An isoleucine on a helix, with lysines close by, lay at the centre of the site on the target, a DUF4760 domain-containing protein from Campylobacter jejuni. The binder was an antibody Fv. All structures and binding outcomes here were computed, and none was measured.

Target: MLKEIKEKPELKRSIIMMMNYFETLQTFIENNRIDEGIIMEHFAHMLKDILERYDCYLNSDDFKKNNPLGLKKLIKLKNRCNTYIS

Starting design: VH: QVQLQESGPGLVKPSETLSVTCTVSGGASIGSPGDWGWIRQPPGKGLEWIGSIFNNEFTDYNPSLKSRVTISVDTSKNQFSLKLSSVTAADTAVYYCARGGSGSGTGLRGLDEGYFAHWGQGTLVTVSS VL: DIQMTQSPSTLSASVGDSVTITCRASQSIHKDLAWYQQKPGKAPKLLIYKASTLQSGVPSRFSGSGSGTEFTLTISSLQPDDFATYYCQQDRTDSLTFGQGTKLEIK

Computed backbone of the complex, before any changes:
Amino acid sequence: MLKEIKEKPELKRSIIMMMNYFETLQTFIENNRIDEGIIMEHFAHMLKDILERYDCYLNSDDFKKNNPLGLKKLIKLKNRCNTYIS
Amino acid sequence: QVQLQESGPGLVKPSETLSVTCTVSGGASIGSPGDWGWIRQPPGKGLEWIGSIFNNEFTDYNPSLKSRVTISVDTSKNQFSLKLSSVTAADTAVYYCARGGSGSGTGLRGLDEGYFAHWGQGTLVTVSS
Amino acid sequence: DIQMTQSPSTLSASVGDSVTITCRASQSIHKDLAWYQQKPGKAPKLLIYKASTLQSGVPSRFSGSGSGTEFTLTISSLQPDDFATYYCQQDRTDSLTFGQGTKLEIK
Repeated sequence: MLKEIKEKPELKRSIIMMMNYFETLQTFIENNRIDEGIIMEHFAHMLKDILERYDCYLNSDDFKKNNPLGLKKLIKLKNRCNTYIS
Repeated sequence: QVQLQESGPGLVKPSETLSVTCTVSGGASIGSPGDWGWIRQPPGKGLEWIGSIFNNEFTDYNPSLKSRVTISVDTSKNQFSLKLSSVTAADTAVYYCARGGSGSGTGLRGLDEGYFAHWGQGTLVTVSS
Repeated sequence: DIQMTQSPSTLSASVGDSVTITCRASQSIHKDLAWYQQKPGKAPKLLIYKASTLQSGVPSRFSGSGSGTEFTLTISSLQPDDFATYYCQQDRTDSLTFGQGTKLEIK
């Protein structure tokens, strides 16, 4: 996974754009700008699956260097999804 | 079992920098998933969160203290430290270090929840002339 | 910042009683609330997280409930060991805040 992402700049860019969207979603949830219950009801499984799929990259030095605050938001979002599903 | 122990100066003069260090032991590593936090309690008063460090890099600080606070990590000594600058008598408190709850078992590591499952014993720091 | 307000500030009760402590948030925190117990001269001890989940090793006479802005900690059949100060804490946002505390005293 890490090697493929580094060798394919368009893939990396798409992953980063998607993760920035999820970071914004978590920020909206925690500030009550969007209904957490509705989001979890419709998207909890999808969000969890996507975050787990790119897990190795999200924990890489490359991602952390370029997205220092985003990682924390993504972890919080995943934890909310896990809480809902369980 | 994780153990946290604070060590601090006991007494600090006004306008100086207060420094407290938390030593982590009992098989836990600062590099482990989870938040590492500082909380203080003035004598006879409630708890105040000072700040946290996640993944040895990412800090969040109480907005009311942010201009005076630095949290840092020394992985070689398995320690994290608090520095609070320009102290006054209002900074007299018991200072606690704490660790957040268990991390997930999956690869998106680090920050568990923002609650604190493990606490040190606390160390009193008095700000006085 | 999200302000957390506890009530009552002090509560007197007898061994065997059931008591309820309330925590109110200034805005919705969903279920992002923890409860701690603190005895004099000791560090806080986590009791409950996510509003209602009991921490491992905490007696089942402790329970939490609530969502949104209103939360309760209930202690059934009080034991001598339960006379302490209790704090709620929100972790909805990255700026963590505690309630001011509720002291549970023996009558």

Numbering is sequential along each chain. Binder residues are marked heavy or light, and unmarked residues belong to the target. Each variant was made from the parent, the best design at that point.

## Variant 1: light H30R, R92H

Against the parent, light H30R with R92H likely lost on binding. Light H30 in CDR-L1 had rested on E36, while light R92 in CDR-L3 had formed a salt bridge with E36 and hydrogen bonds to N32 and the I29 and E30 backbone. The variant could not be placed reliably, and neither mutation could be singled out.

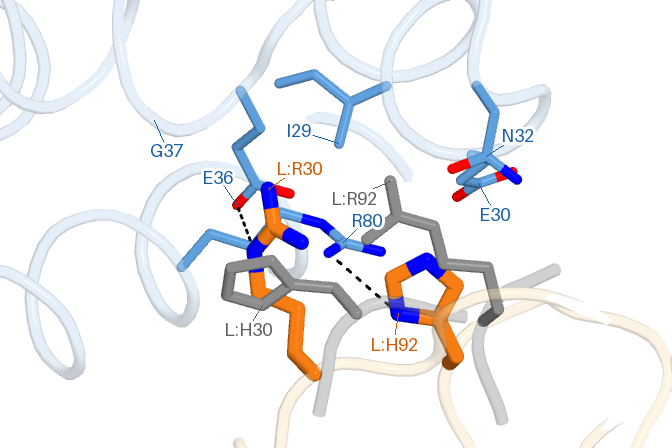
Light R92H and H30R, with old side chains in gray, new ones in orange, and target residues including I29, E30, N32 and E36 in blue. These views use one predicted model apiece and draw its polar contacts as dashes; some don't hold up in repeat predictions, and the text doesn't count them.

## Variant 2: heavy F54I, L108E

The heavy F54I, L108E variant was predicted to bind less tightly than the parent, and its pose was uncertain. Heavy F54 in CDR-H2 and heavy L108 in CDR-H3 had both covered L71 and I75. A smaller side chain and a carboxylate may have suited that greasy patch poorly.

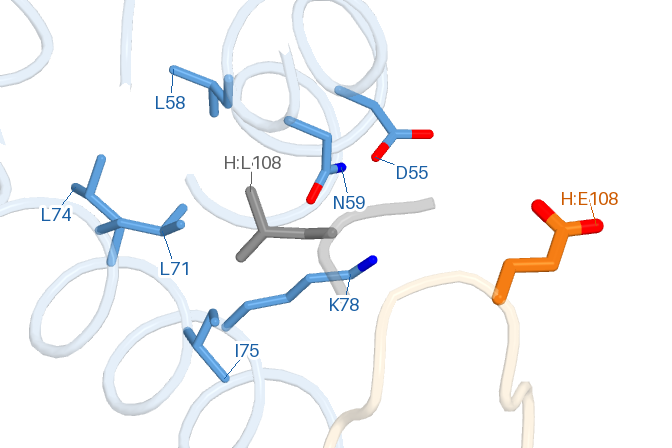
Heavy L108E, overlaid on the parent's pose, near D55, L58, L71 and I75.

## Variant 3: heavy F58L

Compared with the parent, heavy F58L bound tighter in the model and was carried forward. This CDR-H2 position had leaned on P68 as phenylalanine and met L69 as leucine. The smaller, branched side chain probably fitted this nonpolar surface better.

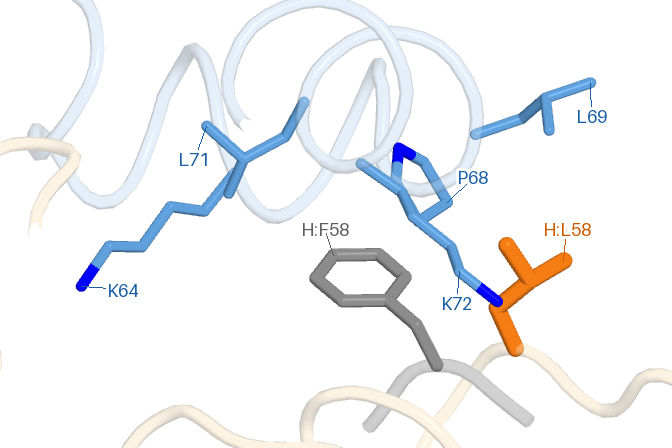
Heavy F58L beside P68 and L69.

## Variant 4: heavy N55R, L58F

Heavy N55R with L58F was predicted to engage the target far less strongly than the parent did. Heavy N55 in CDR-H2 had only grazed K64 and L71, and no dependable pose emerged for the variant. Restoring phenylalanine presumably undid the previous gain, and arginine near K64 may have added repulsion.

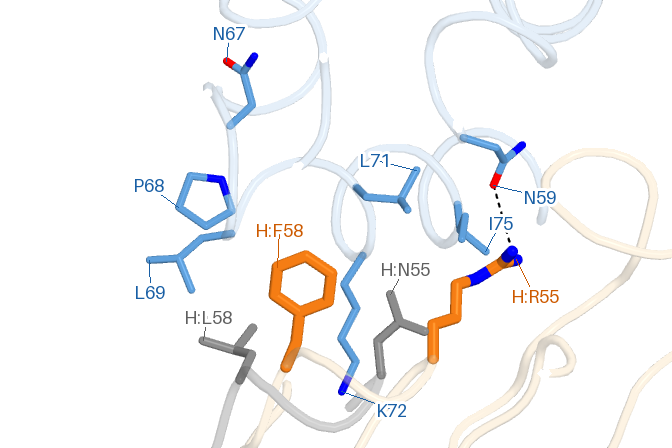
Heavy L58F and N55R near P68, L69, L71 and K72.

## Variant 5: light S28Q, T93E

Light S28Q with T93E likely lost heavily to the parent on binding. The backbone of light S28 in CDR-L1 had hydrogen-bonded to N32, and light T93 in CDR-L3 had brushed E30, N31 and K76. Glutamate beside E30 could have been repelled, but the new contacts were unresolved.

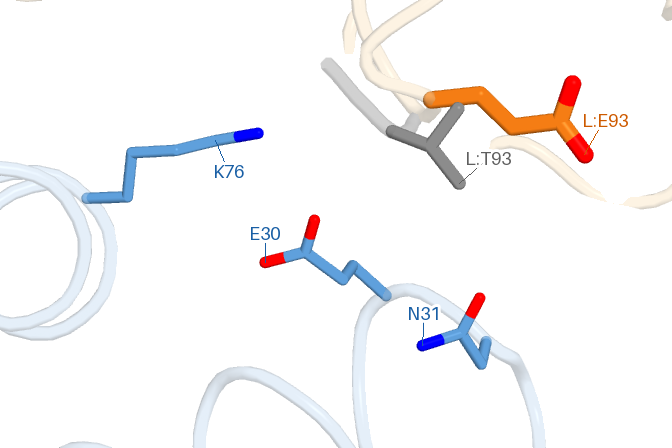
Light T93E beside E30, N31 and K76.

## Variant 6: heavy L58F, L108K

The heavy L58F, L108K variant was expected to bind less tightly than the parent. Heavy L108 had nestled against L51, L58, I75 and K78, where lysine would bring charge into mostly nonpolar surroundings beside another lysine. With an uncertain pose and the reversion at heavy 58, its share of the loss was unknown.

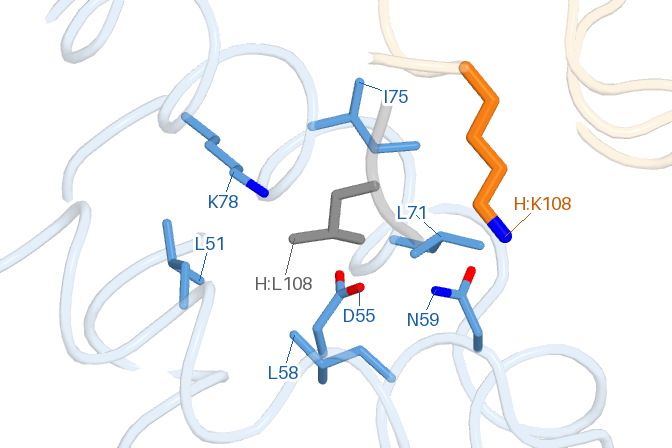
Heavy L108K, overlaid on the parent's pose, among L51, L58, I75 and K78.

## Variant 7: heavy L111F, light S28F

Set against the parent, heavy L111F with light S28F bound tighter in the model and became the new parent. Light F28 kept the backbone bond to N32 and added packing there, while heavy F111 in CDR-H3 gave up leucine's steady contact with I75. Elsewhere, light H30 gained a hydrogen bond to Y84 and heavy L108 left K78. The light-chain contacts may explain the gain, though neither mutation was tried alone.

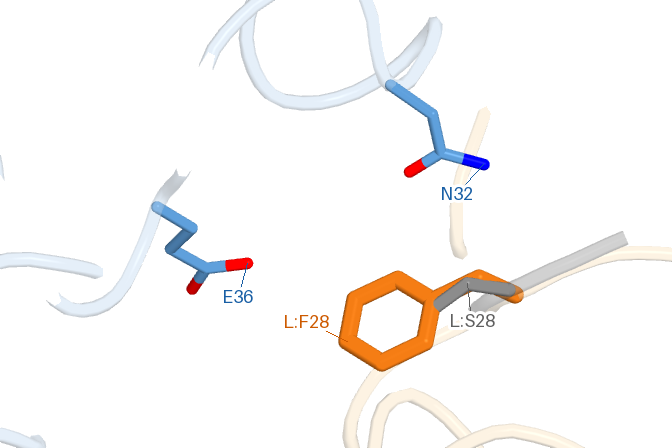
Light S28F beside N32 and E36.

## Variant 8: light D32Q

Light D32Q was predicted to engage the target far less strongly than the parent did. The salt bridge from this CDR-L1 position to R80 became a neutral hydrogen bond, and renewed heavy-chain packing on I75 and K78 did not compensate. This suggested that the negative charge facing R80 mattered.

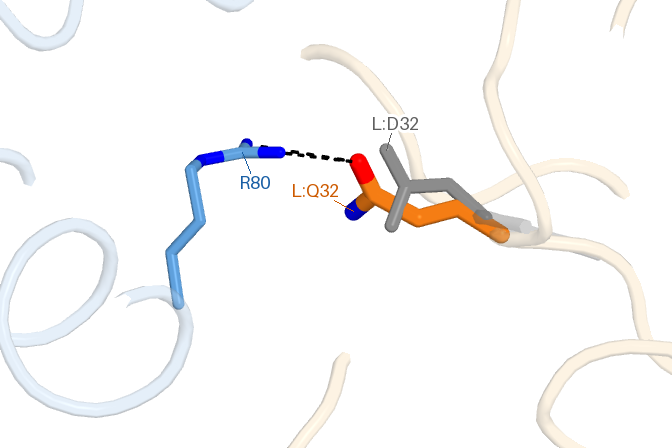
Light D32Q beside R80.

## Variant 9: heavy S104Y, L108Y, D112I, light D32Y

Against the parent, heavy S104Y, L108Y and D112I with light D32Y likely lost on binding by a wide margin. The mutations removed the charge paired with R80 and the CDR-H3 aspartate that had hydrogen-bonded to N79, while adding bulky rings. Without a trustworthy pose, these effects could not be separated.

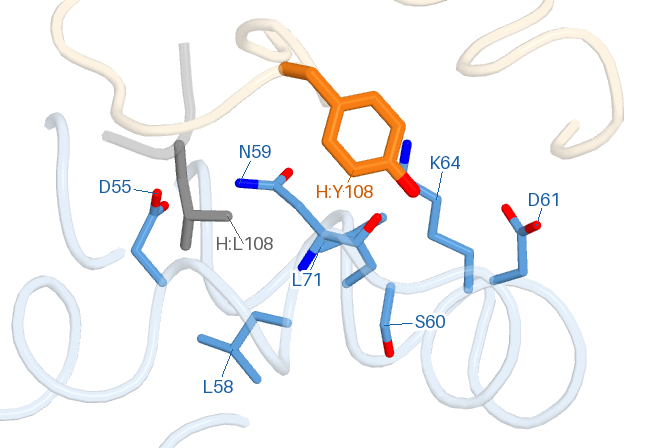
Heavy L108Y, overlaid on the parent's pose, near D55, L58, N59 and L71.

## Variant 10: light D94Y

The light D94Y variant was computed to bind far less tightly than the parent. Light D94 in CDR-L3 had formed salt bridges with K72, K73 and K76. The tyrosine's placement was unclear, but losing those pairings apparently outweighed any relief from repulsion by nearby E30.

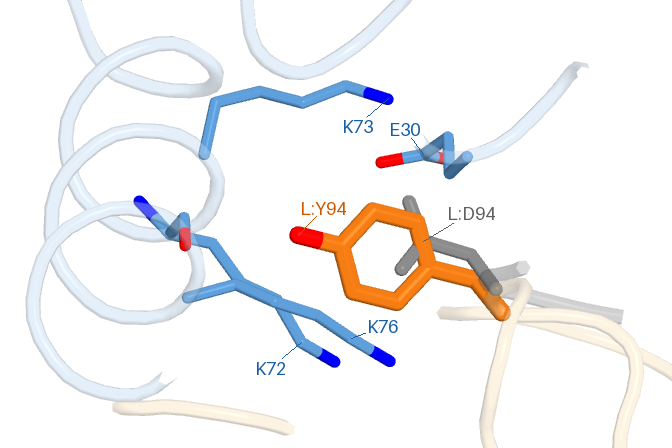
Light D94Y among E30, K72, K73 and K76.

## Variant 11: heavy S104F, R109I, E113I, light F28P

Relative to the parent, heavy S104F, R109I and E113I with light F28P bound tighter in the model, and all were carried forward. In CDR-H3, heavy F104 lay across N79, N82 and T83, where serine had offered a backbone bond to N82. Heavy I109 replaced an arginine with no lasting contact and settled against D55, L58 and I75, while heavy L108 left L58 and I75. Heavy I113 traded glutamate's contact with N79 for packing on K72, I75 and K76. Light P28 kept the backbone bond to N32. Broader nonpolar coverage of the helices plausibly helped, but no single mutation could be credited.

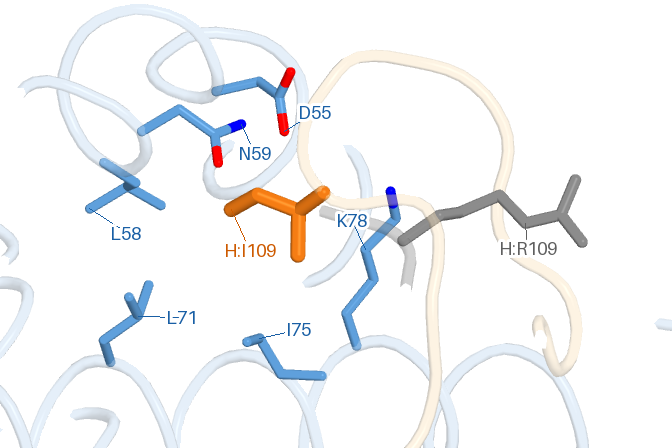
Heavy R109I near D55, L58, I75 and K78.

## Variant 12: heavy D60W, F104H, F111W, light H30S

Heavy D60W, F104H and F111W with light H30S engaged the target less strongly than the parent in the prediction. Heavy W60 in CDR-H2 touched K72 without the former salt bridge, heavy H104 only skimmed N82, and heavy W111 lacked the I75 contact that phenylalanine made in this parent. Light S30 hydrogen-bonded to E36 but let go of T83 and Y84. Any of these could have contributed.

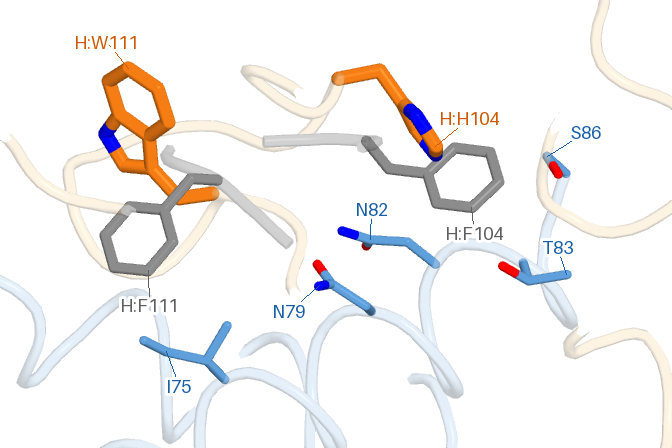
Heavy F104H and F111W near I75, N79, N82 and T83.

## Variant 13: heavy T106Y, light P28Y, R92W, D94Q

Heavy T106Y with light P28Y, R92W and D94Q likely fell far behind the parent on binding. Heavy Y106 in CDR-H3 lost the backbone bond to K78, and light Y28 bonded to E36 instead of N32. Light W92 still covered I29 and E30, but neither it nor light Q94 could form the old salt bridges, a plausible source of the loss.

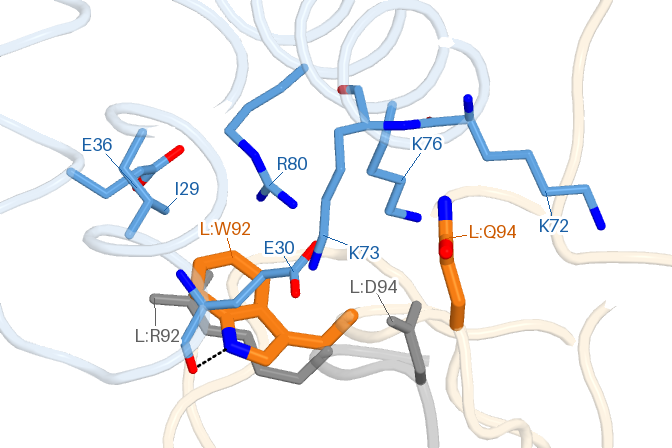
Light R92W and D94Q near E30, E36, K72, K73 and K76.

## Variant 14: heavy P33Q, F54Y, light H30L, D94Y

The variant with heavy P33Q and F54Y and light H30L and D94Y was expected to bind far less tightly than the parent. Heavy Q33 in CDR-H1 left K64 and L71, heavy Y54 left L71 and I75, and light L30 left T83 and Y84. Light Y94 hydrogen-bonded to E30 and replaced salt bridges with packing. That mutation had been costly alone, so the others' effects remained unclear.

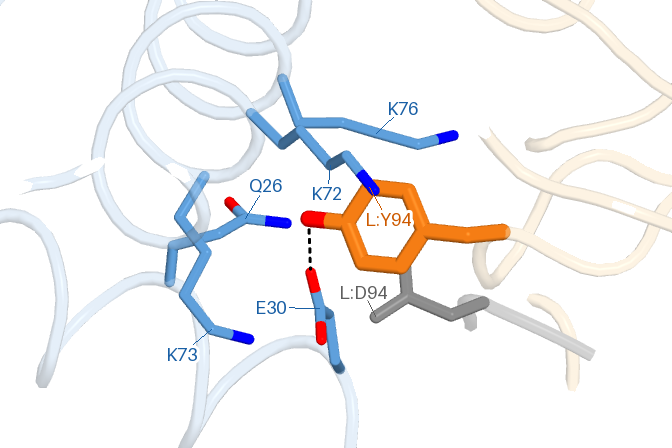
Light D94Y near E30, K72, K73 and K76.

## Variant 15: heavy F54E

Compared with the parent, heavy F54E bound more weakly in the model. Glutamate stayed against K72 without forming a salt bridge and lost the ring's packing on L71 and I75. The position appeared to need nonpolar surface more than a charge complementary to the lysine.

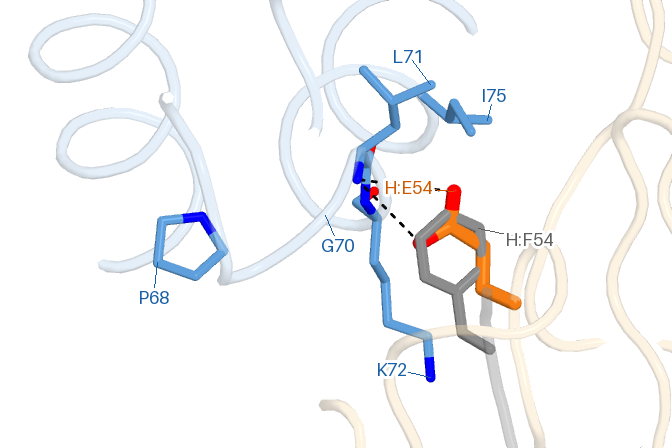
Heavy F54E beside L71, K72 and I75.

## Variant 16: light R92K

Light R92K was predicted to engage the target far less strongly than the parent did. Lysine kept the salt bridge to E36 but lost the packing on I29 and the hydrogen bonds to N32 and the I29 and E30 backbone. Heavy-chain contacts with K64 also lapsed. Charge alone seemed insufficient, probably because arginine's flat guanidinium can donate hydrogen bonds across a wider span.

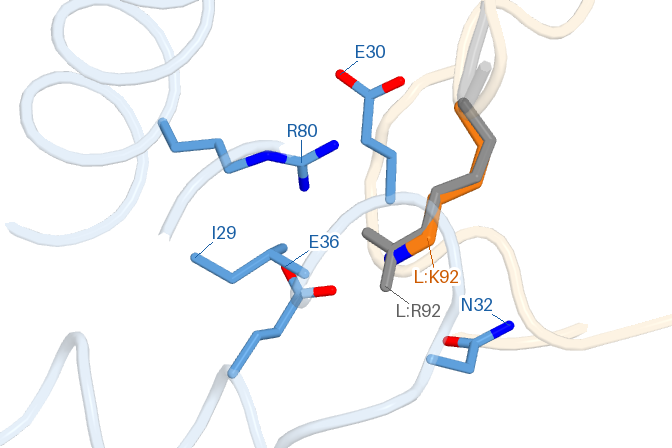
Light R92K among I29, E30, N32, E36 and R80.

## Final design and preferences of the site

Variant 11 was the best overall and was predicted to bind far better than the starting design. It carried heavy F58L, S104F, R109I, L111F and E113I, plus light S28P.

Final design: VH: QVQLQESGPGLVKPSETLSVTCTVSGGASIGSPGDWGWIRQPPGKGLEWIGSIFNNELTDYNPSLKSRVTISVDTSKNQFSLKLSSVTAADTAVYYCARGGSGFGTGLIGFDIGYFAHWGQGTLVTVSS VL: DIQMTQSPSTLSASVGDSVTITCRASQPIHKDLAWYQQKPGKAPKLLIYKASTLQSGVPSRFSGSGSGTEFTLTISSLQPDDFATYYCQQDRTDSLTFGQGTKLEIK

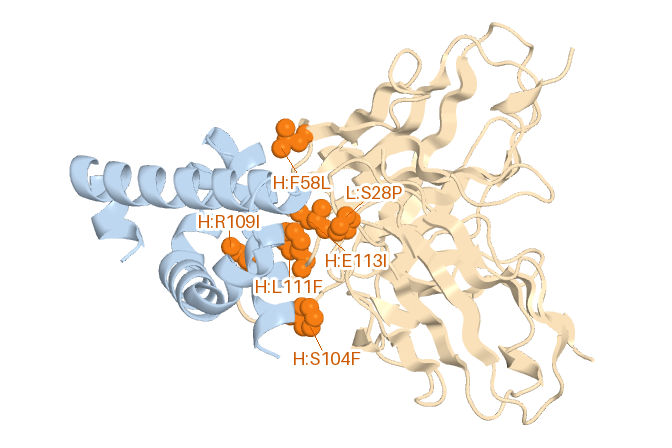
The final complex, with the target in pale blue, the binder in pale orange and side chains that differ from the start as orange spheres.

On the heavy chain, the predictions favored nonpolar side chains against the helices: phenylalanine at heavy 54 over L71 and I75, and leucine at heavy 58 beside P68 and L69. They also favored a hydrophobic CDR-H3, with heavy F104, L108, I109, F111 and I113 spread around I75 and its neighbours, although the evidence there came only from combined mutations.

On the light chain, they favored specific charged groups: aspartate at light 32 for R80, aspartate at light 94 for K72, K73 and K76, and arginine at light 92 for E36 and the nearby backbone. The clearest things to avoid were neutralizing either aspartate, replacing that arginine even with lysine, and putting a carboxylate at heavy 54. Less directly, the predictions also argued against charged side chains at heavy 108.